# Fitting a nanobody to a DUF3757 protein

How can a binder grip a surface that mixes hydrophobic side chains, charged groups and exposed backbone? Covering the first is usually favorable, but burying the others costs them their water and calls for new partners. This site, on a DUF3757 domain-containing protein from Burkholderiaceae, poses that problem across helices, strands and loops.

Target: MDKLISYIAAIHGLAGPVSIVSHATSHERWTDDDVEVTRDETEYRFDNGAIVRRSVEQDRAPSDLLCAECWIDYDVLRHPDAQPIGPTRMTFDNACRETFWLRYHLA

Starting nanobody: QVQLVESGGGLVRTGGSLRLSCAASGSDVRLFIWKWYRQAPGLQREWIATIFLAGTTDYASSVEGRFTGSRENEETVYLYLNNLEPEDTAVYYCEVENFLTLETYWGQGTQVTVSS

Structure prediction before any mutation:
Amino acid sequence: MDKLISYIAAIHGLAGPVSIVSHATSHERWTDDDVEVTRDETEYRFDNGAIVRRSVEQDRAPSDLLCAECWIDYDVLRHPDAQPIGPTRMTFDNACRETFWLRYHLA
Amino acid sequence: QVQLVESGGGLVRTGGSLRLSCAASGSDVRLFIWKWYRQAPGLQREWIATIFLAGTTDYASSVEGRFTGSRENEETVYLYLNNLEPEDTAVYYCEVENFLTLETYWGQGTQVTVSS
């Protein structure tokens, strides 16, 4: 069983057992009830054939919080041939929590 | 040793634009979380933006929509300042935090002056 954290770490530029060989990003912007929303989605293809998507959705409402709310989703779109990845999904509700989670599990 | 050098400050008229840069030297630059701050005379340092490892960027409400932070490469980030107002006059600083060690480093700052 491959650990999803290894793929997430590679997405953040951290050293590990898997390497990104290509990626593709899409950007969307729309208005929902007078609130501007943006979504950035990046699909990462790895050297073992896996594809993992990182999606970030943010409301552009004014905020003075250092850790602005955003919805960060990781999804396994394709498993490597050798072993499946687990878990297949991980979510965070701001970039600070994502950073803390990575630091905690990689330290 | 990590060293940070800000550049790109200067004198600009109201409504103008500038691009600030922060360049890092040293090991482990790919592990940096980058932050921008500014300090006007007689005021406390104000956080402006954070650029996280995967490129997600948070902004203070005072600059959102006008300023854009981006990572150029592992060693350099930019802060694009648009629609500048006299109230944006300050010394702008970059700070980096090493993701693994939590060590922080500051640059010397670059002056931005916005005239009417």
């Amino acid at each position: 069983m491959d650990k999803l954290i290894s793929y997430i770490a590679a997405i953040h530029g951290l050293a590990g057992p898997v390497s990104i060989v290509s990626h593709a990003t899409s950007h969307e912007r729309w208005t929902d009830d007078d609130v501007e929303v943006t979504r950035d989605e990046t699909e990462y293809r790895f050297d073992n054939g896996a594809i993992v998507r990182r999606s970030v959705e943010q409301d552009r409402a004014p905020s003075d919080l250092l850790c602005a709310e955003c919805w960060i989703d990781y999804d396994v779109l394709r498993h490597p041939d050798a072993q499946p990845i687990g878990p297949t999904r991980m979510t965070f509700d701001n970039a600070c929590r994502e950073t803390f989670w990575l630091r905690y599990h990689l330290a | 040793q990590v060293q940070l050098v800000e550049s790109g400050g200067g004198l600009v008229r109201t409504g103008g634009s500038l691009r600030l840069s922060c360049a890092a030297s040293g090991s482990d630059v790919r592990l940096f979380i980058w932050k921008w701050y500014r300090q006007a005379p007689g005021l406390q340092r104000e956080w402006i933006a954070t650029i996280f490892l995967a490129g997600t960027t948070d902004y203070a409400s005072s600059v959102e929509g006008r300023f854009t932070g981006s990572r150029e490469n592992e060693e350099t980030v930019y802060l694009y300042l648009n629609n500048l107002e006299p109230e944006d006059t300050a010394v702008y600083y970059c700070e980096v935090e090493n993701f693994l060690t939590l060590e922080t480093y500051w640059g010397q700052g670059t002056q931005v002056t916005v005239s009417s």

All structures and binding effects here come from computer prediction, not laboratory measurement. Numbering is sequential along each chain, without an antibody scheme. Residues belong to the binder unless marked as the target's. Each step edits the parent, the best design so far.

## CDR3 and the target's helical face

Q: In CDR3, F99 rests against target L14, T99, L102 and R103. Would F99I be worth keeping?

A: Yes, predicted binding improves, and this becomes the parent. I99 keeps target T99 and L102, and its backbone still hydrogen-bonds to target R103. The pose shifts, bringing L31 onto target H12 and L14 while R30 and T56 lose hydrogen bonds. The smaller side chain may let the binder settle differently.

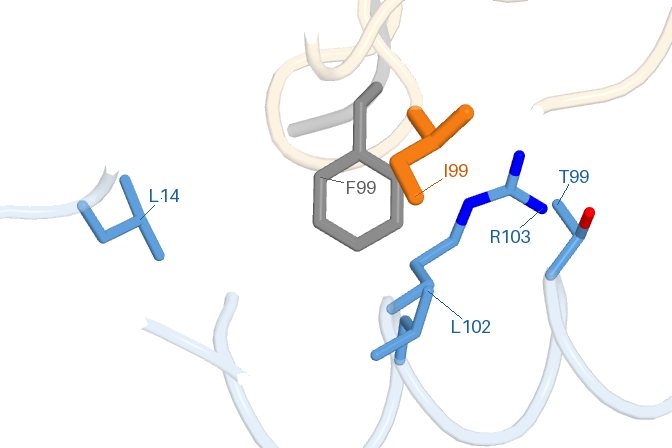
F99I beside target L14, T99, L102 and R103, with the old side chain gray, the new orange and the target blue. Only one of the repeated predictions is pictured each time, with dashes for its possible hydrogen bonds; the text counts only contacts that most of the models share.

## CDR2 and the neighboring loops

Q: In CDR2, F52 touches target A95 and C96, A54 touches target V56 and I72, T57 has no steady partner, and D58 lies against target L66 and C67, bonding to the backbone of target C67 and A68. Does F52Y+A54P+T57I+D58Q leave the target bound more firmly?

A: Yes, more firmly in the model, and all four carry forward. Y52 hydrogen-bonds to the backbone of target A68, and Q58 to that of target S63 and L65. The backbones of P54, I57, Y59 and S61 bond to target R54, Q58, S63 and D64, respectively. This wider polar network probably helps, though no single edit can be credited.

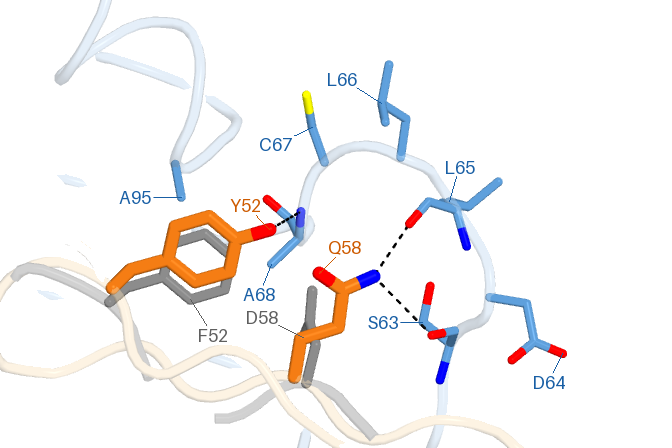
D58Q and F52Y near target S63, L65, A68 and A95, with the old binder laid onto the new pose.

Q: R30 in CDR1 touches target H12 and G13, while Y52 bonds to target A68 and touches target A95. Can I order R30H+Y52A without worrying about losing binding?

A: No, predicted binding drops sharply, and no reliable pose emerges. Losing the tyrosine's ring and hydroxyl is a plausible cause, but R30H may contribute.

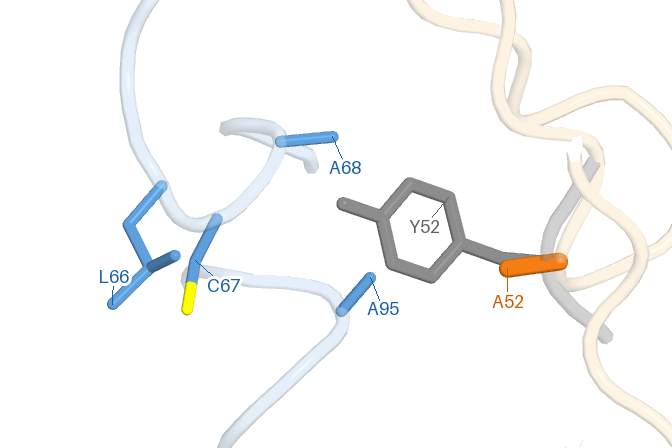
Y52A laid onto the parent's pose near target A68 and A95.

Q: G55 grazes target D40, V56 and Q58, and L100 in CDR3 grazes target L14, L102, R103, L106 and A107. Would G55W+L100Y be a stronger or weaker candidate?

A: Much weaker, the model suggests. In a shifted pose, W55 brushes target I11, H12 and R54, Y100 meets target F100, and Y52 loses target A68. The added bulk may not fit the parent's arrangement.

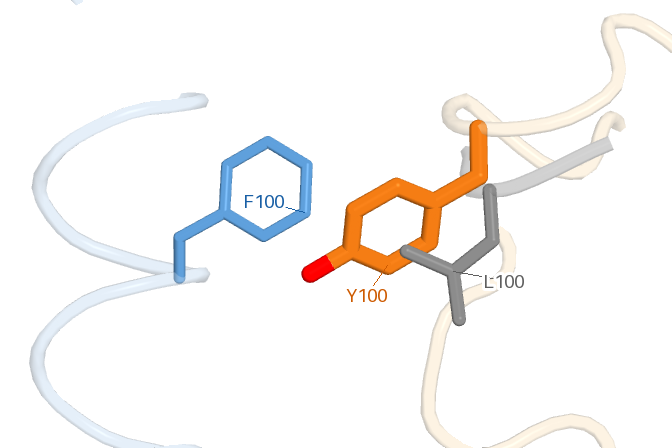
L100Y beside target F100, with the old binder laid onto the new pose.

Q: L31 in CDR1 covers target H12 and L14, and the I57 backbone bonds to target Q58. Will the target be bound less tightly after L31H+I57Q?

A: Yes, far less tightly by prediction. H31 keeps only target L14, Q57 has no steady contact, and Y52 loses target A68. One or both positions may prefer a hydrophobic side chain.

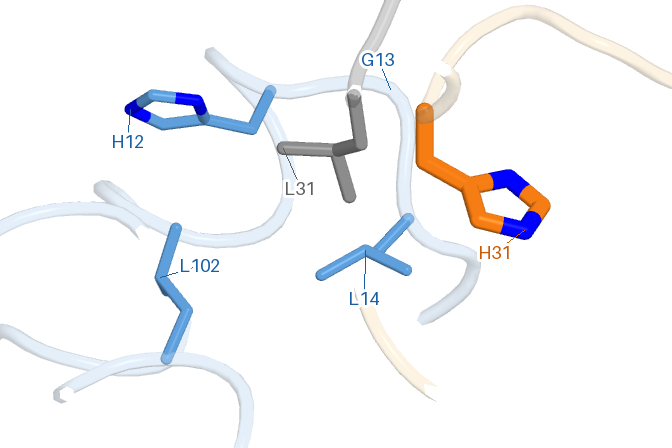
L31H beside target H12, G13, L14 and L102.

Q: Y59 pairs backbone to backbone with target S63, and I99 touches target T99 and L102. Is binding lower or higher after Y59S+I99V?

A: Higher, as computed, so both edits join the parent. S59 keeps the backbone bond, which needs no ring, and V99 keeps target T99. I33, I57 and L100 gain contacts with target T99, R60 and L14, respectively, while L31 loses target L14. Trimming these side chains may let their neighbors approach.

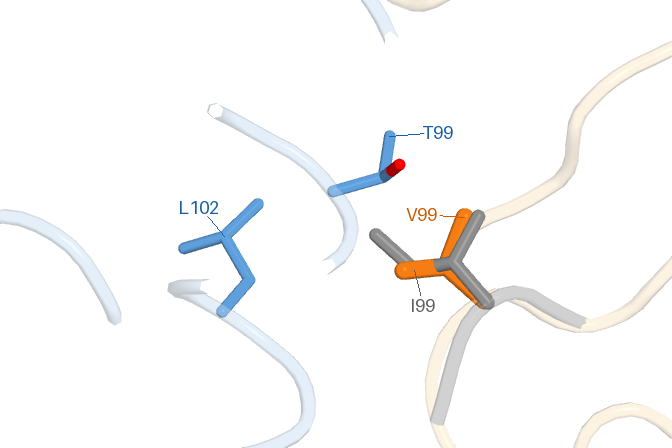
I99V beside target T99 and L102.

Q: G55 skims target D40, V56, Q58 and R60, and the binder's L102 in CDR3 leans on target R103. Would G55S+L102I be worth adopting?

A: No, predicted binding declines steeply, with no dependable pose. Glycine may supply needed room or backbone freedom, though the two edits cannot be separated.

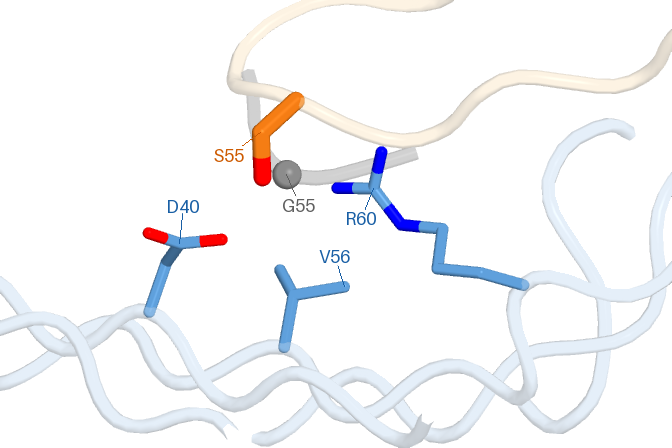
G55S laid onto the parent's pose near target D40, V56 and R60.

Q: L53 in CDR2 sits against target E98 and T99. Does L53I hold the target more firmly than the parent does?

A: No, less firmly in the model. I53 touches the same residues, and T56 gains target A95, so the contacts do not explain the loss.

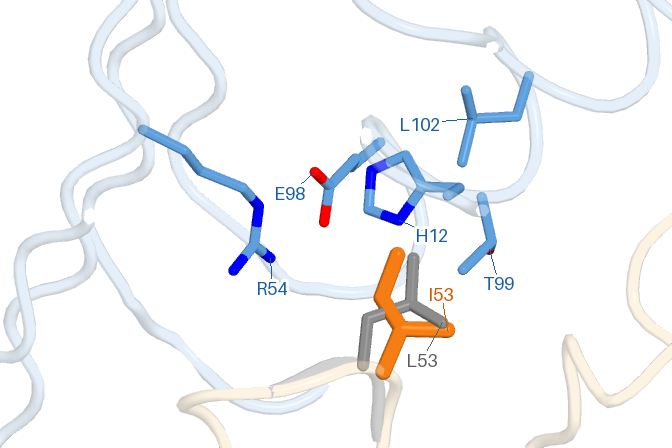
L53I near target H12, E98 and T99.

Q: L31 touches target H12, and Y52 engages target A68 and A95. Can I order L31T+Y52M without risking binding?

A: No, binding is expected to fall greatly. The binder docks differently, with T31 grazing target L14 and M52 against target I11, H12 and R54. Methionine lacks the hydroxyl that may help fix the parent's orientation, although L31T could also matter.

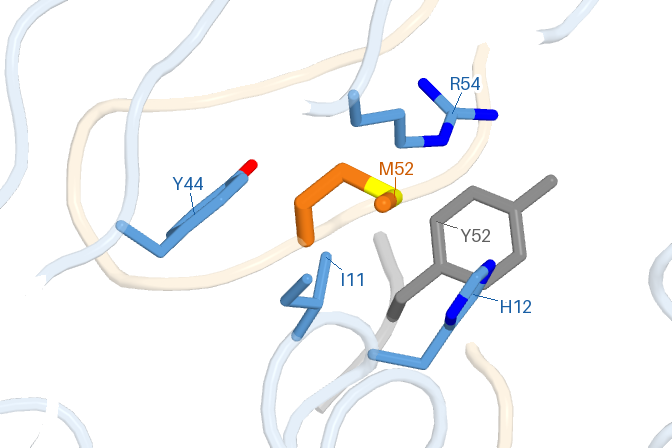
Y52M near target I11, H12 and R54, with the old binder laid onto the new pose.

## The target's long loop and helical face

Q: T56 touches target C70, I57 meets target Q58 and R60, the binder's Q58 bonds to target S63 and L65, and V99 touches target T99. Would T56G+I57L+Q58F+V99F be stronger or weaker?

A: Far weaker, by prediction, and its placement is uncertain. Phenylalanine cannot replace glutamine's side-chain hydrogen bonds, one possible cause among four edits.

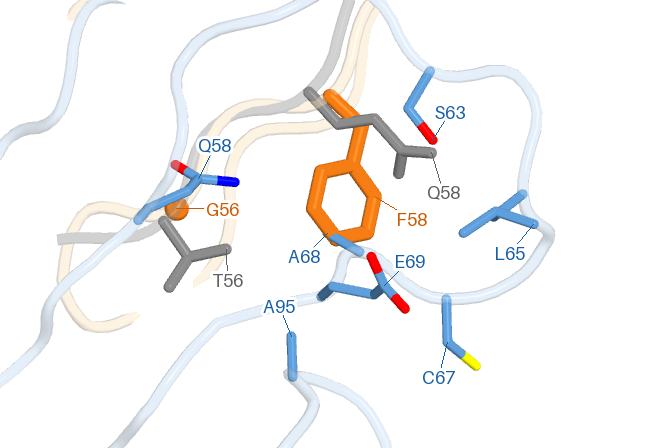
Q58F and T56G laid onto the parent's pose near target S63, L65 and A68.

Q: V29 grazes target L14, I33 touches target T99, S59 bonds to target S63, and L100 covers target L14. Will the target be bound less tightly after V29I+I33R+S59E+L100S?

A: Yes, much less tightly in the model, which finds no convincing pose. Replacing two hydrophobic contacts with charged or polar groups may be responsible.

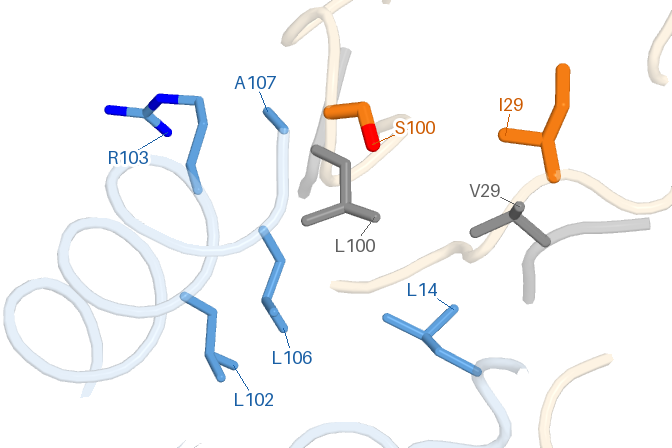
L100S and V29I laid onto the parent's pose near target L14, L102 and L106.

Q: The binder's Q58 bonds to the backbone of target S63 and L65, and V99 touches target T99. Is binding lower or higher after Q58W+V99T?

A: Much lower, as computed, with no trustworthy pose. Tryptophan probably fits the amide's place poorly, while threonine adds polarity to a packing position.

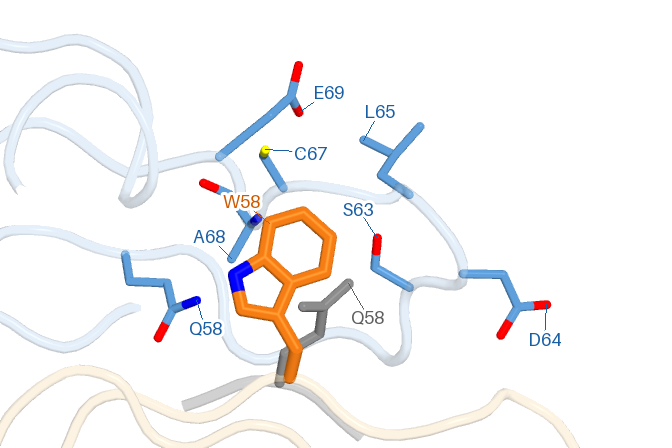
Q58W laid onto the parent's pose near target S63, L65 and A68.

Q: The binder's L102 lies against target R103. If L102Y were adopted, would it be worth keeping?

A: Not especially; predicted binding barely changes, and the parent stays. Y102 keeps the contact and adds a hydrogen bond to target R103, perhaps merely replacing one to water.

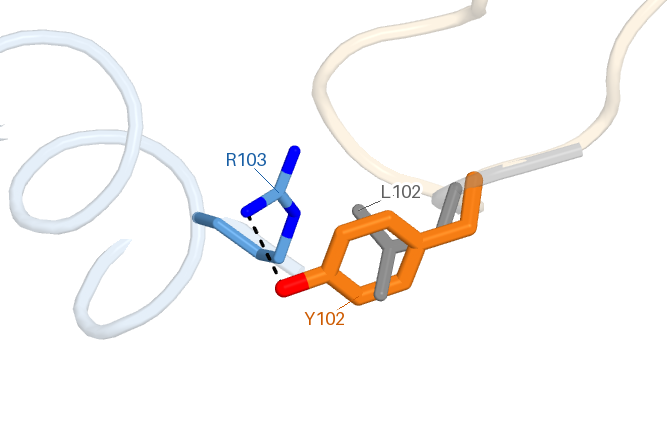
L102Y beside target R103.

## The target's strands and the patch around its H12

Q: G55 lies near target D40 and V56, while I57 bonds to target Q58 and touches target R60. Does G55S+I57Y leave the target bound more firmly?

A: No, far less firmly by prediction. The pose shifts: S55 has no steady partner, Y57 only brushes target Q58, and L31 and Y52 lose target H12 and A68. Larger side chains may disturb the fit against the strands.

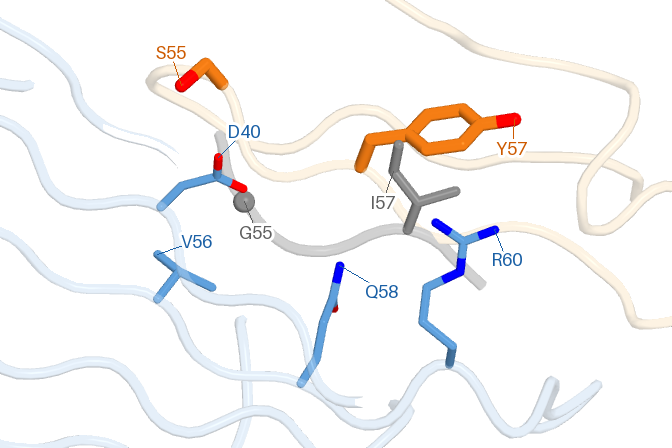
I57Y and G55S beside target D40, V56, Q58 and R60.

Q: L31 touches target H12, and the P54 backbone bonds to target R54. Can I order L31D+P54Q without losing binding?

A: No, modelled binding drops heavily, and the pose is unresolved. A charge at a packing position, or the loss of proline's rigidity, could explain it.

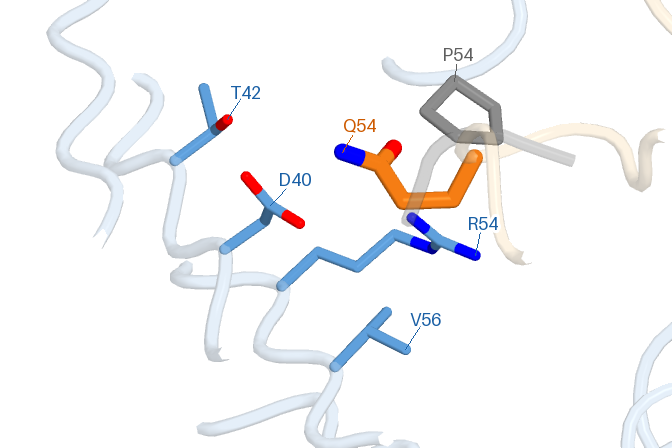
P54Q laid onto the parent's pose near target D40, R54 and V56.

Q: L31, P54, L100 and L102 contact target H12, R54, L14 and R103, respectively. Would L31Y+P54L+L100F+L102R be a stronger or weaker candidate?

A: Much weaker, the prediction says. Y31 bonds to the backbone of target G13, L54 meets target H12 and R54, and F100 spreads over target L14, R103, L106 and A107. However, R102 puts positive charge beside target R103, and L53 loses target E98 and T99. Those costs may outweigh the new contacts.

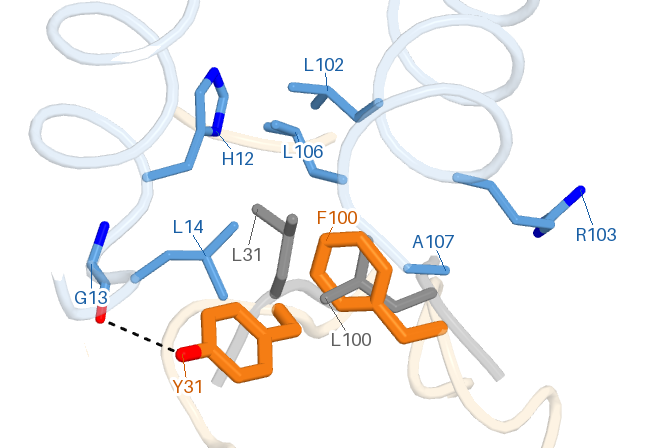
L100F and L31Y near target G13, L14, R103 and L106.

Q: L53 rests on target E98 and T99. Will the target be bound less tightly after L53Q?

A: Yes, far less tightly in the model. Q53 hydrogen-bonds to target H12 and keeps target E98 but loses target T99. Together with L53I, this suggests that both leucine's shape and its hydrophobicity matter.

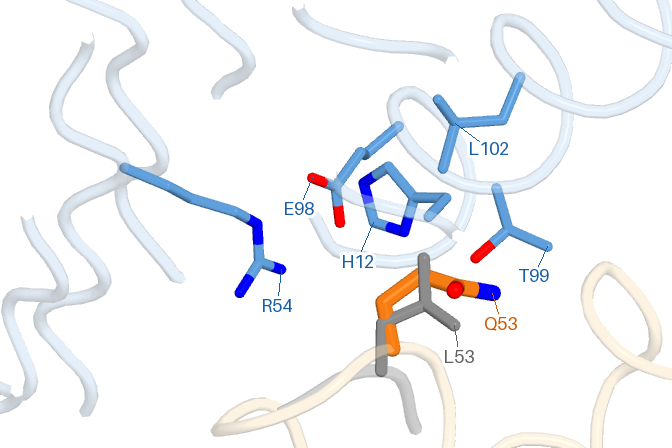
L53Q near target H12, E98 and T99.

Q: G55 lightly touches target D40, V56, Q58 and R60. Is binding lower or higher after G55E?

A: Far lower, as predicted, with no credible pose. Repulsion from target D40 is possible, but neutral replacements also fared badly alongside other edits, so limited space or backbone geometry is the broader inference.

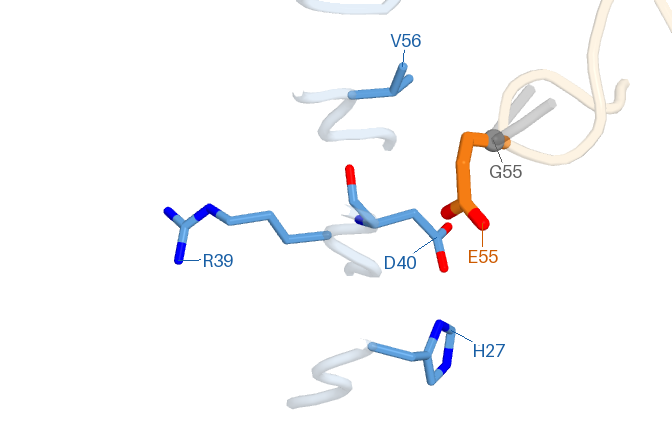
G55E laid onto the parent's pose near target R39, D40 and V56.

Q: Y52 engages target A68 and A95, G55 skims the target's strands, S59 bonds to target S63, and V99 touches target T99. Would Y52L+G55Y+S59F+V99I be worth keeping?

A: No, computed binding declines greatly, and no pose can be trusted. Losing both the hydroxyl at 52 and the glycine at 55 is a plausible, unisolated cause.

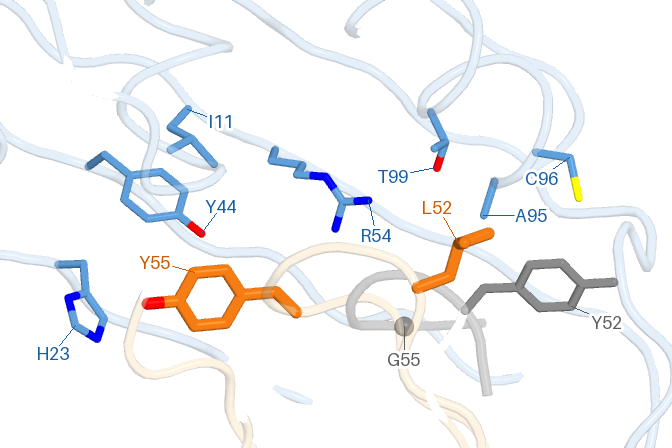
Y52L and G55Y with target I11, R54, A95 and T99.

## What this target wants

The best design comes from step 6 and is predicted to bind far better than the start. It carries F52Y+A54P+T57I+D58Q+Y59S+F99V.

Final nanobody: QVQLVESGGGLVRTGGSLRLSCAASGSDVRLFIWKWYRQAPGLQREWIATIYLPGTIQSASSVEGRFTGSRENEETVYLYLNNLEPEDTAVYYCEVENVLTLETYWGQGTQVTVSS

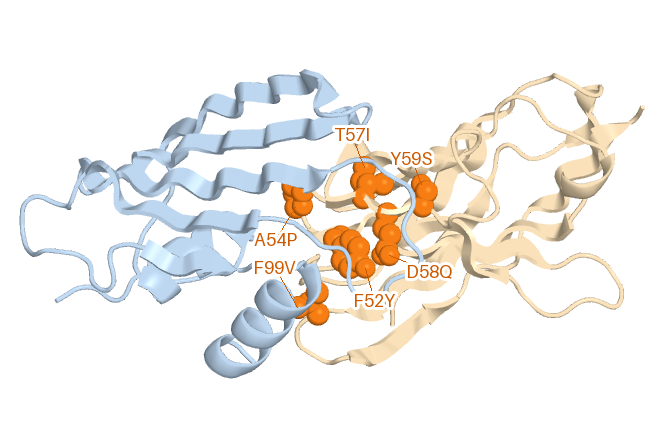
The final complex, with the target pale blue, the binder pale orange and the changed side chains as orange spheres.

The predictions favor a CDR2 that satisfies the target's exposed loop backbone, with tyrosine at 52 for target A68 and glutamine at 58 for target S63 and L65. P54, I57 and S59 add bonds through their own backbones, and framework S61 engages target D64. These CDR2 residues were edited only in combinations, so their individual shares remain uncertain.

Single edits give firmer guidance: the predictions favor leucine at 53 against target E98 and T99, glycine at 55 beside the strands, and a compact aliphatic residue over phenylalanine at 99. L31, I33 and L100 supply hydrophobic contacts with target H12, T99 and L14, while position 102 accepts leucine or tyrosine.

The predictions disfavor replacing G55 or L53 and, less certainly, aromatic rings at 58, polar replacements at the hydrophobic contacts, and positive charge facing target R103. An extra hydrogen bond alone does not ensure better predicted binding.